Student: The target is an RNA polymerase sigma-70 region 2 domain-containing protein from Paenibacillus, possibly just one domain of it. The site is mostly helical, and the binder is an antibody Fv.

Target sequence: MDTDELIELVRLHGKSIYGFCYKLTGNKEDTDDLYQETFLKAVKLRPKMDASRNPKAFLISIAIRLHDRRAFGRSAVSGCV

Starting design: VH: DVQLQESGPGLVKPSQSLSLTCSVTGYSITSGYRWNWIRQFPGNKLEWMGYINYRGRINYNPSLKNRVSITRDTSKNQFFLKLNSVTAEDTARYYCTREVAAFDYWGQGTLVTVSA VL: DIVMTQSQKFMSTSVGDRVSITCKASQNVIDFVAWYQQKPGQSPKLLIYSASLRATGVPDRFTGSGSGTDFTLTINNMKSEDLADYFCQQDYGPPYTFGAGTKLELK

This is the structural model for those sequences.
């Protein structure tokens, strides 16, 4: 895992994604965990995220999937994602 | 697939309480997200009233906090609005909504008229 | 409370036009702005969340832009089915607040 890639993603999207994670979880401890897991997963999935050409939407979809425990593409993710 | 539907009396007398039910299908209200009540007044102004989240945590609009309560019945996958001491100014269409990033699913809304 | 101001209550437009609806927040809301479309007799429908991201099934002629305090919903190649009321809303934090709405009308 490249530390510089993680730092860049957090610099670009960190405030927006943190606020979104807080909306999903409703408390600081769970938000901090979800936020960290979201960005770590995004670094691992960097080629797919780059191919989407929409990194903010990709990060949001990761956060939802990690939080919801349901697989992406099930009915629970319609609407925003 | 996810659907929300409001139900309750359409006519309420002043000083009484307004009680509404939101029935949710296609997603469990304990699995995630925030479950909101929003009303729309004559003239189209929208006002957020409050939510109950998937863990049962509640947040109310401060302008309504002394009159509003939101509860749920997780076994029926329903959440409820109660608004006390209503006046004609509470006449509105009441919606229940799901909040993920924003309000992505809305019920059809139910008109509640407050009249003597 | 965060006040969301839509300065134009009505906008006259024609099919095929590019239409821009503006919304101003009374404080910095980062990108926590959503846009909703409401047709007569219907519930609001989510168009845009996080200032610029389209909800599922929303045509790409709808675009959102802005950050901080100034936000815009743009409809490219306006169609007759786009005649509706449009509301901005901040979801930066409770209490969530909405703009007063902008109604698109045909010239």
């Amino acid at each position: 895992m490249d530390t510089d890639e993680l730092i860049e993603l957090v610099r670009l999207h960190g405030k927006s994604i943190y606020g979104f994670c807080y909306k999903l979880t409703g408390n600081k401890e769970d938000t901090d965990d979800l936020y960290q897991e979201t960005f770590l997963k995004a670094v691992k999935l960097r080629p797919k995220m780059d191919a989407s050409r929409n990194p903010k939407a990709f990060l949001i979809s990761i956060a939802i999937r990690l939080h919801d425990r349901r697989a992406f593409g099930r009915s629970a993710v319609s609407g925003c994602v | 697939d996810v659907q929300l539907q409001e139900s309750g009396p359409g006519l309420v007398k002043p000083s009484q309480s307004l009680s509404l039910t939101c029935s949710v299908t296609g997603y469990s209200i304990t699995s995630g997200y925030r479950w909101n009540w929003i009303r729309q007044f004559p003239g189209n102004k929208l006002e957020w009233m409050g939510y109950i989240n998937y863990r049962g945590r509640i947040n109310y609009n401060p302008s309504l906090k002394n009159r509003v309560s939101i509860t749920r019945d997780t076994s029926k996958n329903q959440f409820f609005l109660k608004l006390n001491s209503v006046t004609a100014e509470d006449t509105a269409r009441y919606y229940c909504t799901r909040e993920v990033a924003a309000f992505d699913y809305w019920g059809q809304g139910t008109l509640v008229t407050v009249s003597a | 409370d965060i006040v969301m101001t839509q300065s134009q209550k009505f906008m006259s437009t024609s099919v095929g036009d590019r239409v821009s609806i503006t919304c101003k927040a009374s404080q910095n809301v980062i990108d926590f702005v959503a846009w909703y479309q409401q047709k007569p007799g219907q519930s609001p429908k989510l168009l845009i969340y996080s200032a610029s991201l389209r909800a599922t099934g929303v045509p790409d002629r709808f675009t959102g832009s802005g950050s901080g305090t100034d936000f815009t919903l743009t409809i490219n190649n306006m169609k007759s089915e786009d005649l509706a009321d449009y509301f901005c809303q901040q979801d930066y934090g409770p209490p969530y607040t909405f703009g007063a709405g902008t109604k698109l009308e045909l010239k």

How should I read the trials?

Tutor: Every structure here, and every gain, loss or lack of change, is computed rather than measured. Numbering is sequential along each chain. Binder residues are marked heavy or light, and all others belong to the target.

Student: Trial 1 is heavy Y27K. This CDR-H1 tyrosine hydrogen-bonds to target D68 and rests against A76. What happens?

Tutor: The mutation is predicted to be neutral, so the start remains the running best. Lysine finds no lasting partner, and some contacts with the target's tail at G79 and C80 disappear, suggesting that neither they nor the tyrosine are essential.

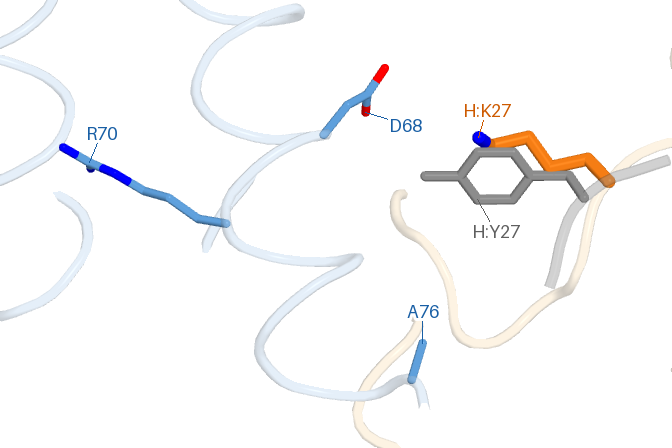
Heavy Y27K with target D68, R70 and A76, showing the old side chain in gray, the new one in orange and target residues in blue. Here and below, any dashes link polar atoms that lie close in one sampled model; the text counts only contacts that most of the models share.

Student: Trial 2 is heavy Y27L + heavy A102I + light S52G. Besides that tyrosine, it changes a CDR-H3 alanine grazing K23 and C80, and a CDR-L2 serine grazing K56.

Tutor: It ranks far worse, and the binder cannot be placed reliably. Since the tyrosine was dispensable before, crowding by isoleucine or loosening by glycine is plausible, but no mutation is isolated.

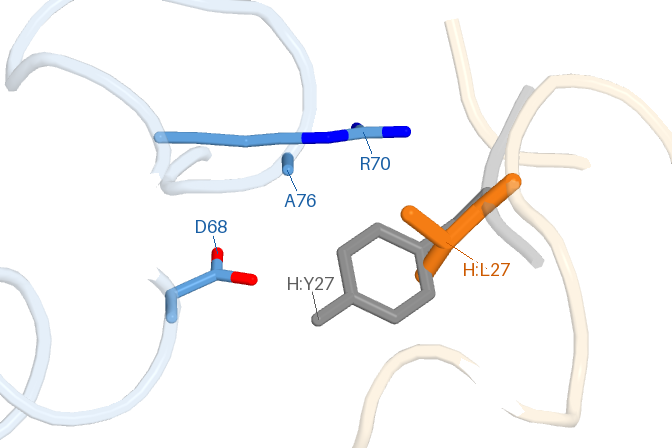
Heavy Y27L, laid onto the earlier design's pose, with target D68, R70 and A76.

Student: What about trial 3, heavy Y27F + heavy G32F? The tyrosine bonded to D68 loses its hydroxyl, and a CDR-H1 glycine brushing H67 gains a ring.

Tutor: The modelled interface deteriorates sharply, leaving no dependable arrangement. There may be no room for a ring in place of glycine, though either mutation could contribute.

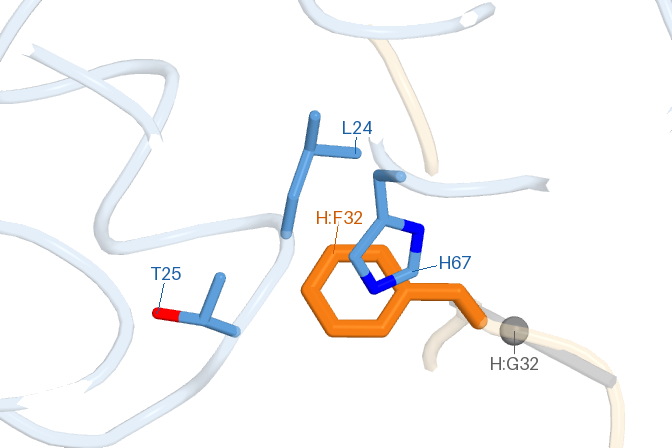
Heavy G32F, laid onto the earlier design's pose, with target L24, T25 and H67.

Student: Trial 4 is light S52D alone, at the serine that only just reaches K56.

Tutor: The modelled interface improves, making this the running best. Aspartate forms a salt bridge with K56, and light S50 adds a hydrogen bond to it. That lysine already pairs with light D31 and apparently welcomes more negative charge.

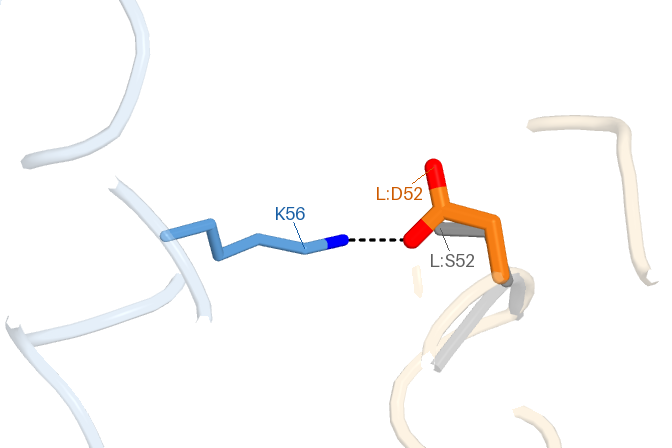
Light S52D with target K56.

Student: Trial 5 is heavy Y27K + light D91N + light P95T. The tyrosine bonds to and leans on D68. In CDR-L3, the aspartate forms a salt bridge with K23, while the proline has no stable target contact.

Tutor: It ranks better, and all three carry forward. The pose shifts: light N91 lies against K23 and hydrogen-bonds to it through its own backbone, and light F32 also meets K23, while heavy A101 loses its bond there. Heavy K27 only skims D68, and light T95 has no steady partner. No single mutation can take the credit.

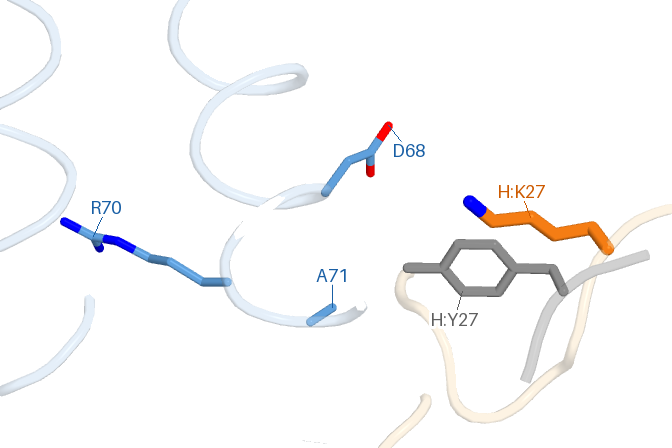
Heavy Y27K with target D68, R70 and A71.

Student: Trial 6 is heavy R55K + heavy A101L + light N91K. The CDR-H2 arginine bonds to the T25 backbone and pairs with target D30, though close to positive R74. The CDR-H3 alanine touches F20, and the asparagine holds K23.

Tutor: The set is predicted to be strongly deleterious, with no trustworthy placement. A lysine beside K23 could repel it, and leucine may be too large against F20.

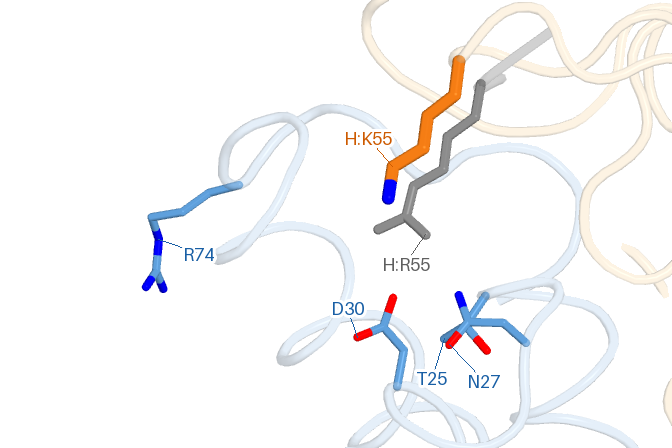
Heavy R55K with target T25, N27, D30 and R74.

Student: Trial 7 is heavy K27G + light D52E, removing the side chain that skims D68 and lengthening the acid paired with K56.

Tutor: This ranks far worse. Glutamate keeps the salt bridge and glycine has no steady contact, while heavy Y33 slips off L24 and heavy V100 off F20. The contacts at the mutated positions do not explain so large a drop; a more flexible CDR-H1 is one possibility.

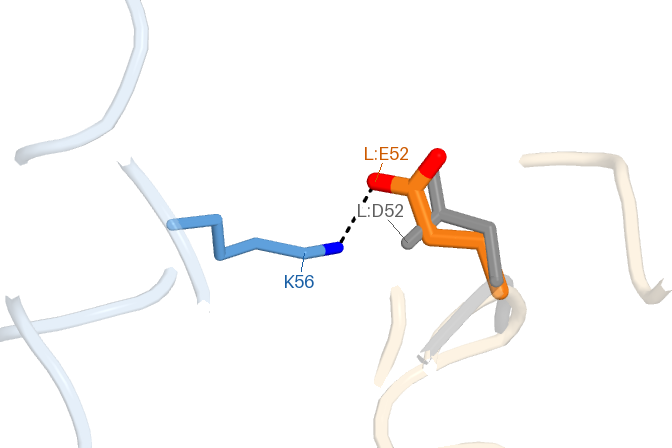
Light D52E with target K56.

Student: Trial 8, light N91D, restores the original aspartate where asparagine contacts K23. Does the charge matter?

Tutor: It ranks about the same, so asparagine stays. The salt bridge returns, as does the heavy A101 bond to K23, but light F32 loses its contact there. These seem to be comparable ways of holding the lysine.

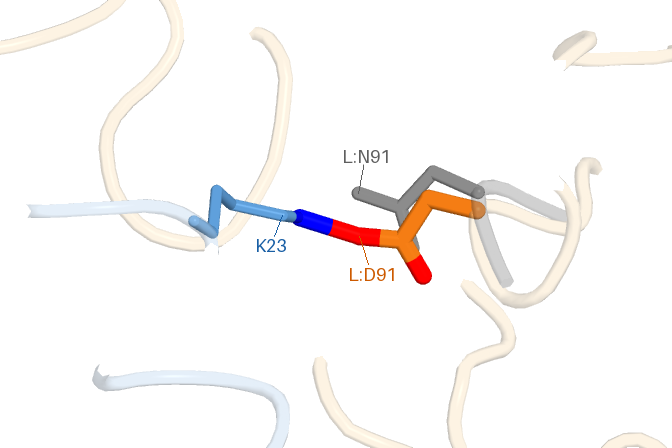
Light N91D with target K23.

Student: Trial 9 is heavy Y54I + light F32Y + light L53V. The CDR-H2 tyrosine lies against H67, the CDR-L1 phenylalanine covers S16, G19 and K23, and the CDR-L2 leucine meets K56 and A57.

Tutor: The modelled interface deteriorates greatly. Isoleucine hardly reaches H67 and A71, and valine keeps only A57. The new tyrosine stays on G19 and hydrogen-bonds to the backbone of S16, G19 and F20, but those bonds probably cannot repay the packing lost across the three positions.

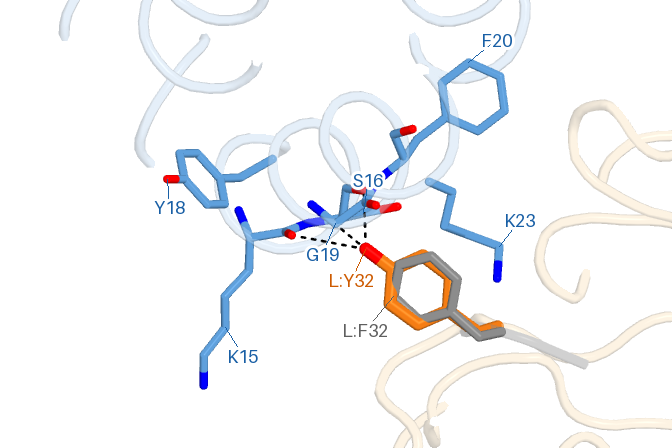
Light F32Y with target S16, G19, F20 and K23.

Student: Trial 10 is heavy R34L. This CDR-H1 arginine lies along K23 and bonds to its backbone, bringing two positive charges close together.

Tutor: Leucine is predicted to be strongly deleterious. It makes only glancing contact with K23, so arginine's reach and hydrogen bond appear to outweigh any repulsion.

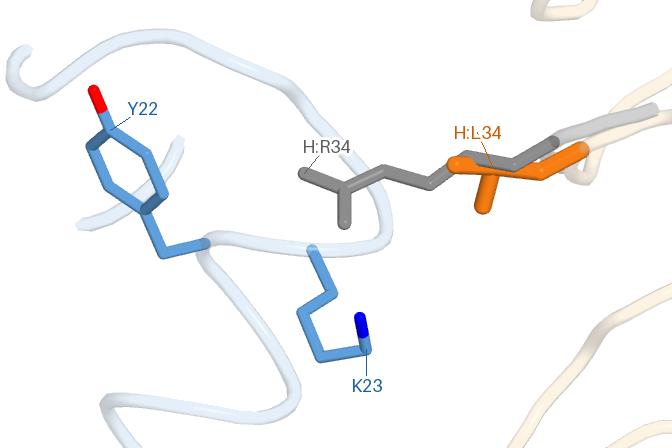
Heavy R34L with target Y22 and K23.

Student: And trial 11, light Y49F? This framework tyrosine now just brushes I60.

Tutor: The modelled interface is essentially unchanged, and tyrosine stays. Phenylalanine brushes I60 too, suggesting that the hydroxyl contributes little in this pose.

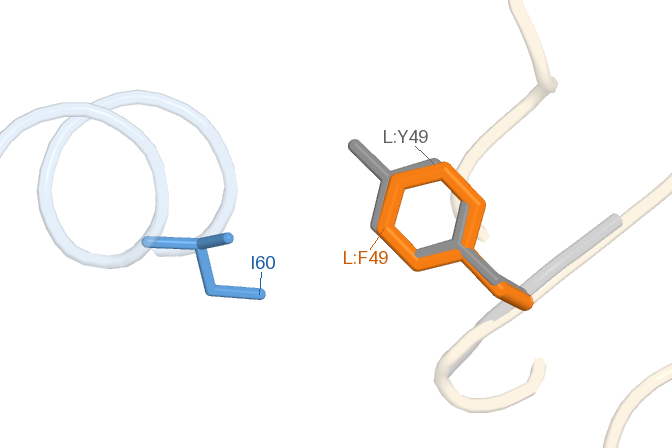
Light Y49F with target I60.

Student: Trial 12 is heavy V100P, at the CDR-H3 valine nestled against F20 and I64.

Tutor: It ranks far worse, and no convincing complex emerges. Proline restricts the backbone and removes its amide hydrogen, which may distort the loop that fits this hydrophobic patch.

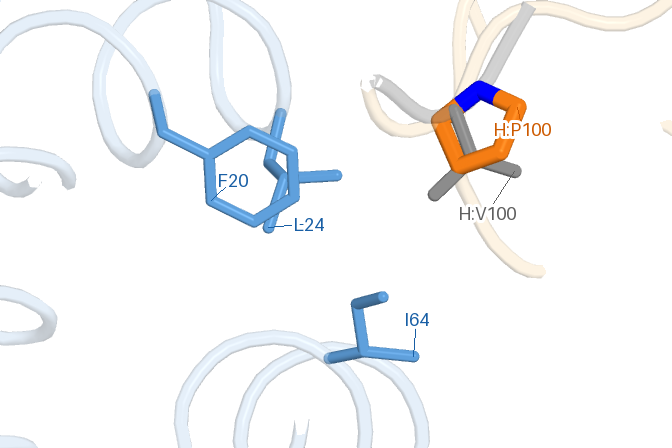
Heavy V100P with target F20, L24 and I64.

Student: Trial 13, heavy R34Y, puts an aromatic side chain where arginine bonds to the K23 backbone.

Tutor: The modelled interface deteriorates severely, and the binder's position becomes uncertain. With leucine also faring poorly, the likely need is a long, flexible hydrogen-bond donor, which a rigid ring cannot imitate.

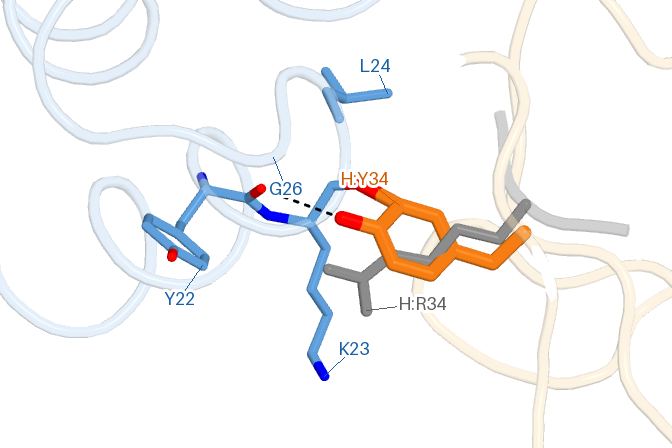
Heavy R34Y with target Y22, K23, L24 and G26.

Student: Trial 14 is heavy Y33L + light D31H. The CDR-H1 tyrosine touches L24 and bonds to D68. The CDR-L1 aspartate bonds to S16 and forms a salt bridge with K56.

Tutor: The pair is predicted to be highly deleterious, with no reliable pose to inspect. Leucine lacks the hydroxyl and histidine the negative charge, so both chains may lose an anchor, in unknown proportion.

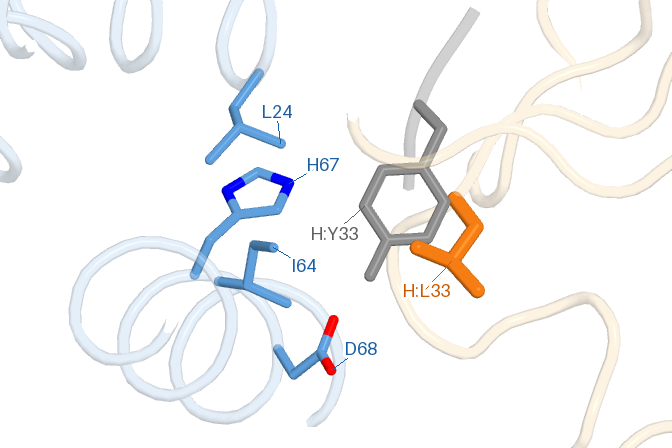
Heavy Y33L with target L24, I64, H67 and D68.

Student: Trial 15 is heavy T30V + heavy R55Y. The CDR-H1 threonine has no persistent target contact. The arginine still engages the T25 backbone and target D30, near R74.

Tutor: This ranks better and becomes the running best. Tyrosine keeps the backbone bond, settles against T25 and hydrogen-bonds to target N27, while heavy R57 gains a bond to Y22. A closer fit and less repulsion from R74 may outweigh the lost salt bridge, though the valine could contribute too.

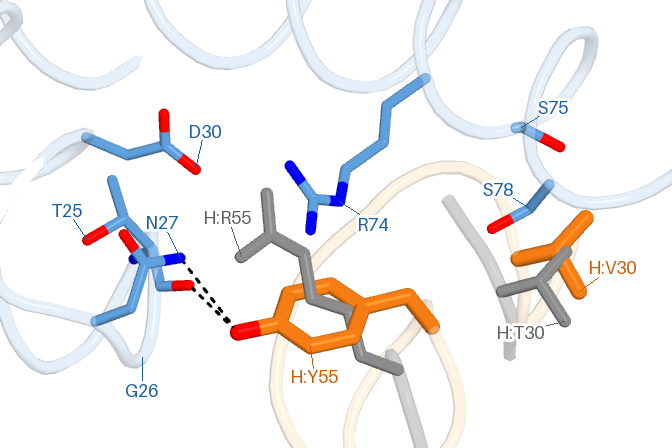
Heavy R55Y + heavy T30V with target T25, G26, N27, D30 and R74.

Student: Trial 16 is heavy R34Q + heavy A101P + light F32L. That changes the arginine on K23, the alanine on F20, and the ring over S16, G19 and K23.

Tutor: It ranks far worse and yields no credible placement. A shorter donor, a constrained loop and a missing ring could each disturb the centre of the site.

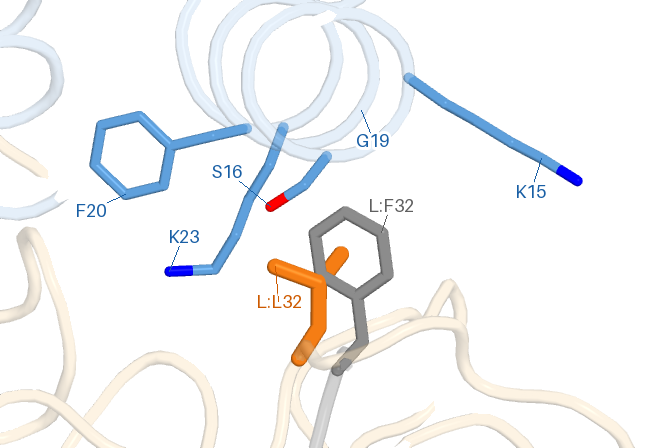
Light F32L with target S16, G19, F20 and K23.

Student: Trial 17 is heavy N53K + heavy Y54T, both in CDR-H2. The asparagine grazes T25, and the tyrosine now rests on H67 and R74.

Tutor: The modelled interface deteriorates steeply. Lysine merely skirts K23 through G26, and threonine meets A71 instead. Despite some new contacts nearby, heavy Y33 loses its hold on L24 and D68, and heavy Y55 its bond to T25. The pair seems to unseat its neighbours.

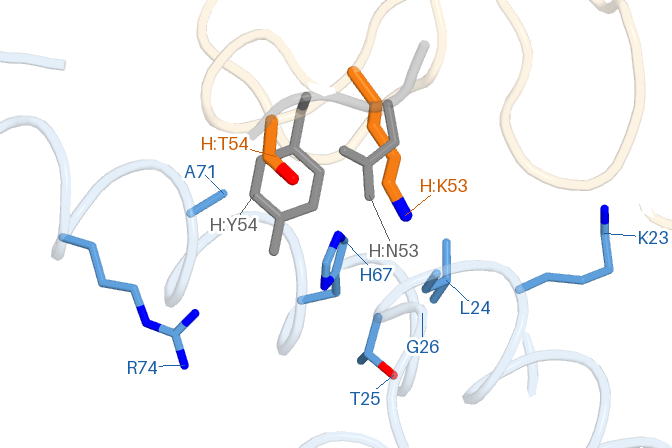
Heavy Y54T + heavy N53K with target K23, L24, T25, G26, H67, A71 and R74.

Student: Trial 18 is heavy V30E + light I30W. The valine has no steady partner, and the CDR-L1 isoleucine lies against K15.

Tutor: This is predicted to be deleterious. Glutamate finds no partner either, and tryptophan still meets K15. Light F32 loses K23, while light S50 gains a bond to K56. These changes offer no clear explanation.

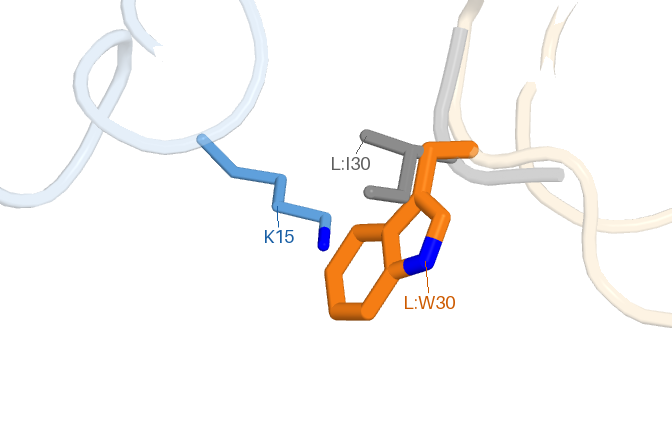
Light I30W with target K15.

Student: Which design is best overall?

Tutor: The one from trial 15, which ranks far better than the start and has a confidently predicted interface. It carries heavy Y27K + heavy T30V + heavy R55Y + light S52D + light D91N + light P95T.

Final design: VH: DVQLQESGPGLVKPSQSLSLTCSVTGKSIVSGYRWNWIRQFPGNKLEWMGYINYYGRINYNPSLKNRVSITRDTSKNQFFLKLNSVTAEDTARYYCTREVAAFDYWGQGTLVTVSA VL: DIVMTQSQKFMSTSVGDRVSITCKASQNVIDFVAWYQQKPGQSPKLLIYSADLRATGVPDRFTGSGSGTDFTLTINNMKSEDLADYFCQQNYGPTYTFGAGTKLELK

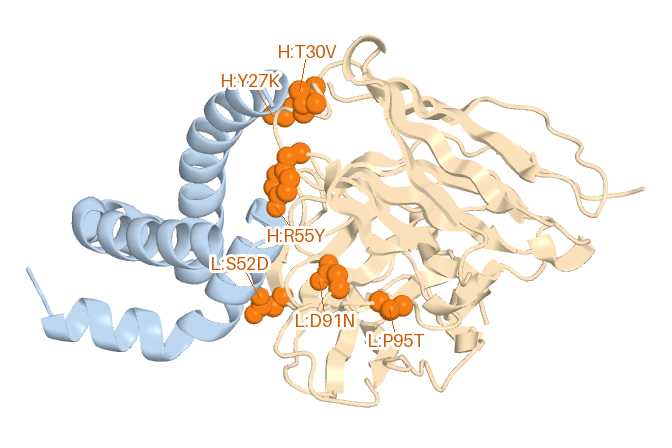
The whole final complex, with the target in pale blue, the binder in pale orange and side chains that differ from the start as orange spheres.

Student: So what does this target want from a binder?

Tutor: The predictions favor acidic and polar partners for two lysines. Target K56 takes aspartates at light 31 and light 52, the latter being the only gain traced to a single mutation. Target K23 takes heavy E99, light Y96, either asparagine or aspartate at light 91, and heavy R34 reaching its backbone.

They also favor compact hydrophobic residues, with heavy V100 and heavy A101 on the F20 and I64 patch. Aromatic rings surround them: heavy Y33 at L24 and D68, heavy Y54 at H67 and R74, heavy Y55 at the T25 to N27 stretch, and light F32 over G19. Support for these rings comes from combined mutations, so it is less certain individually.

Heavy 27 tolerates lysine, and light 49 phenylalanine. The predictions argue against leucine or tyrosine at heavy 34 and proline at heavy 100, and more tentatively against extra bulk in CDR-H3, smaller replacements for the contacting rings, or another positive charge beside K23.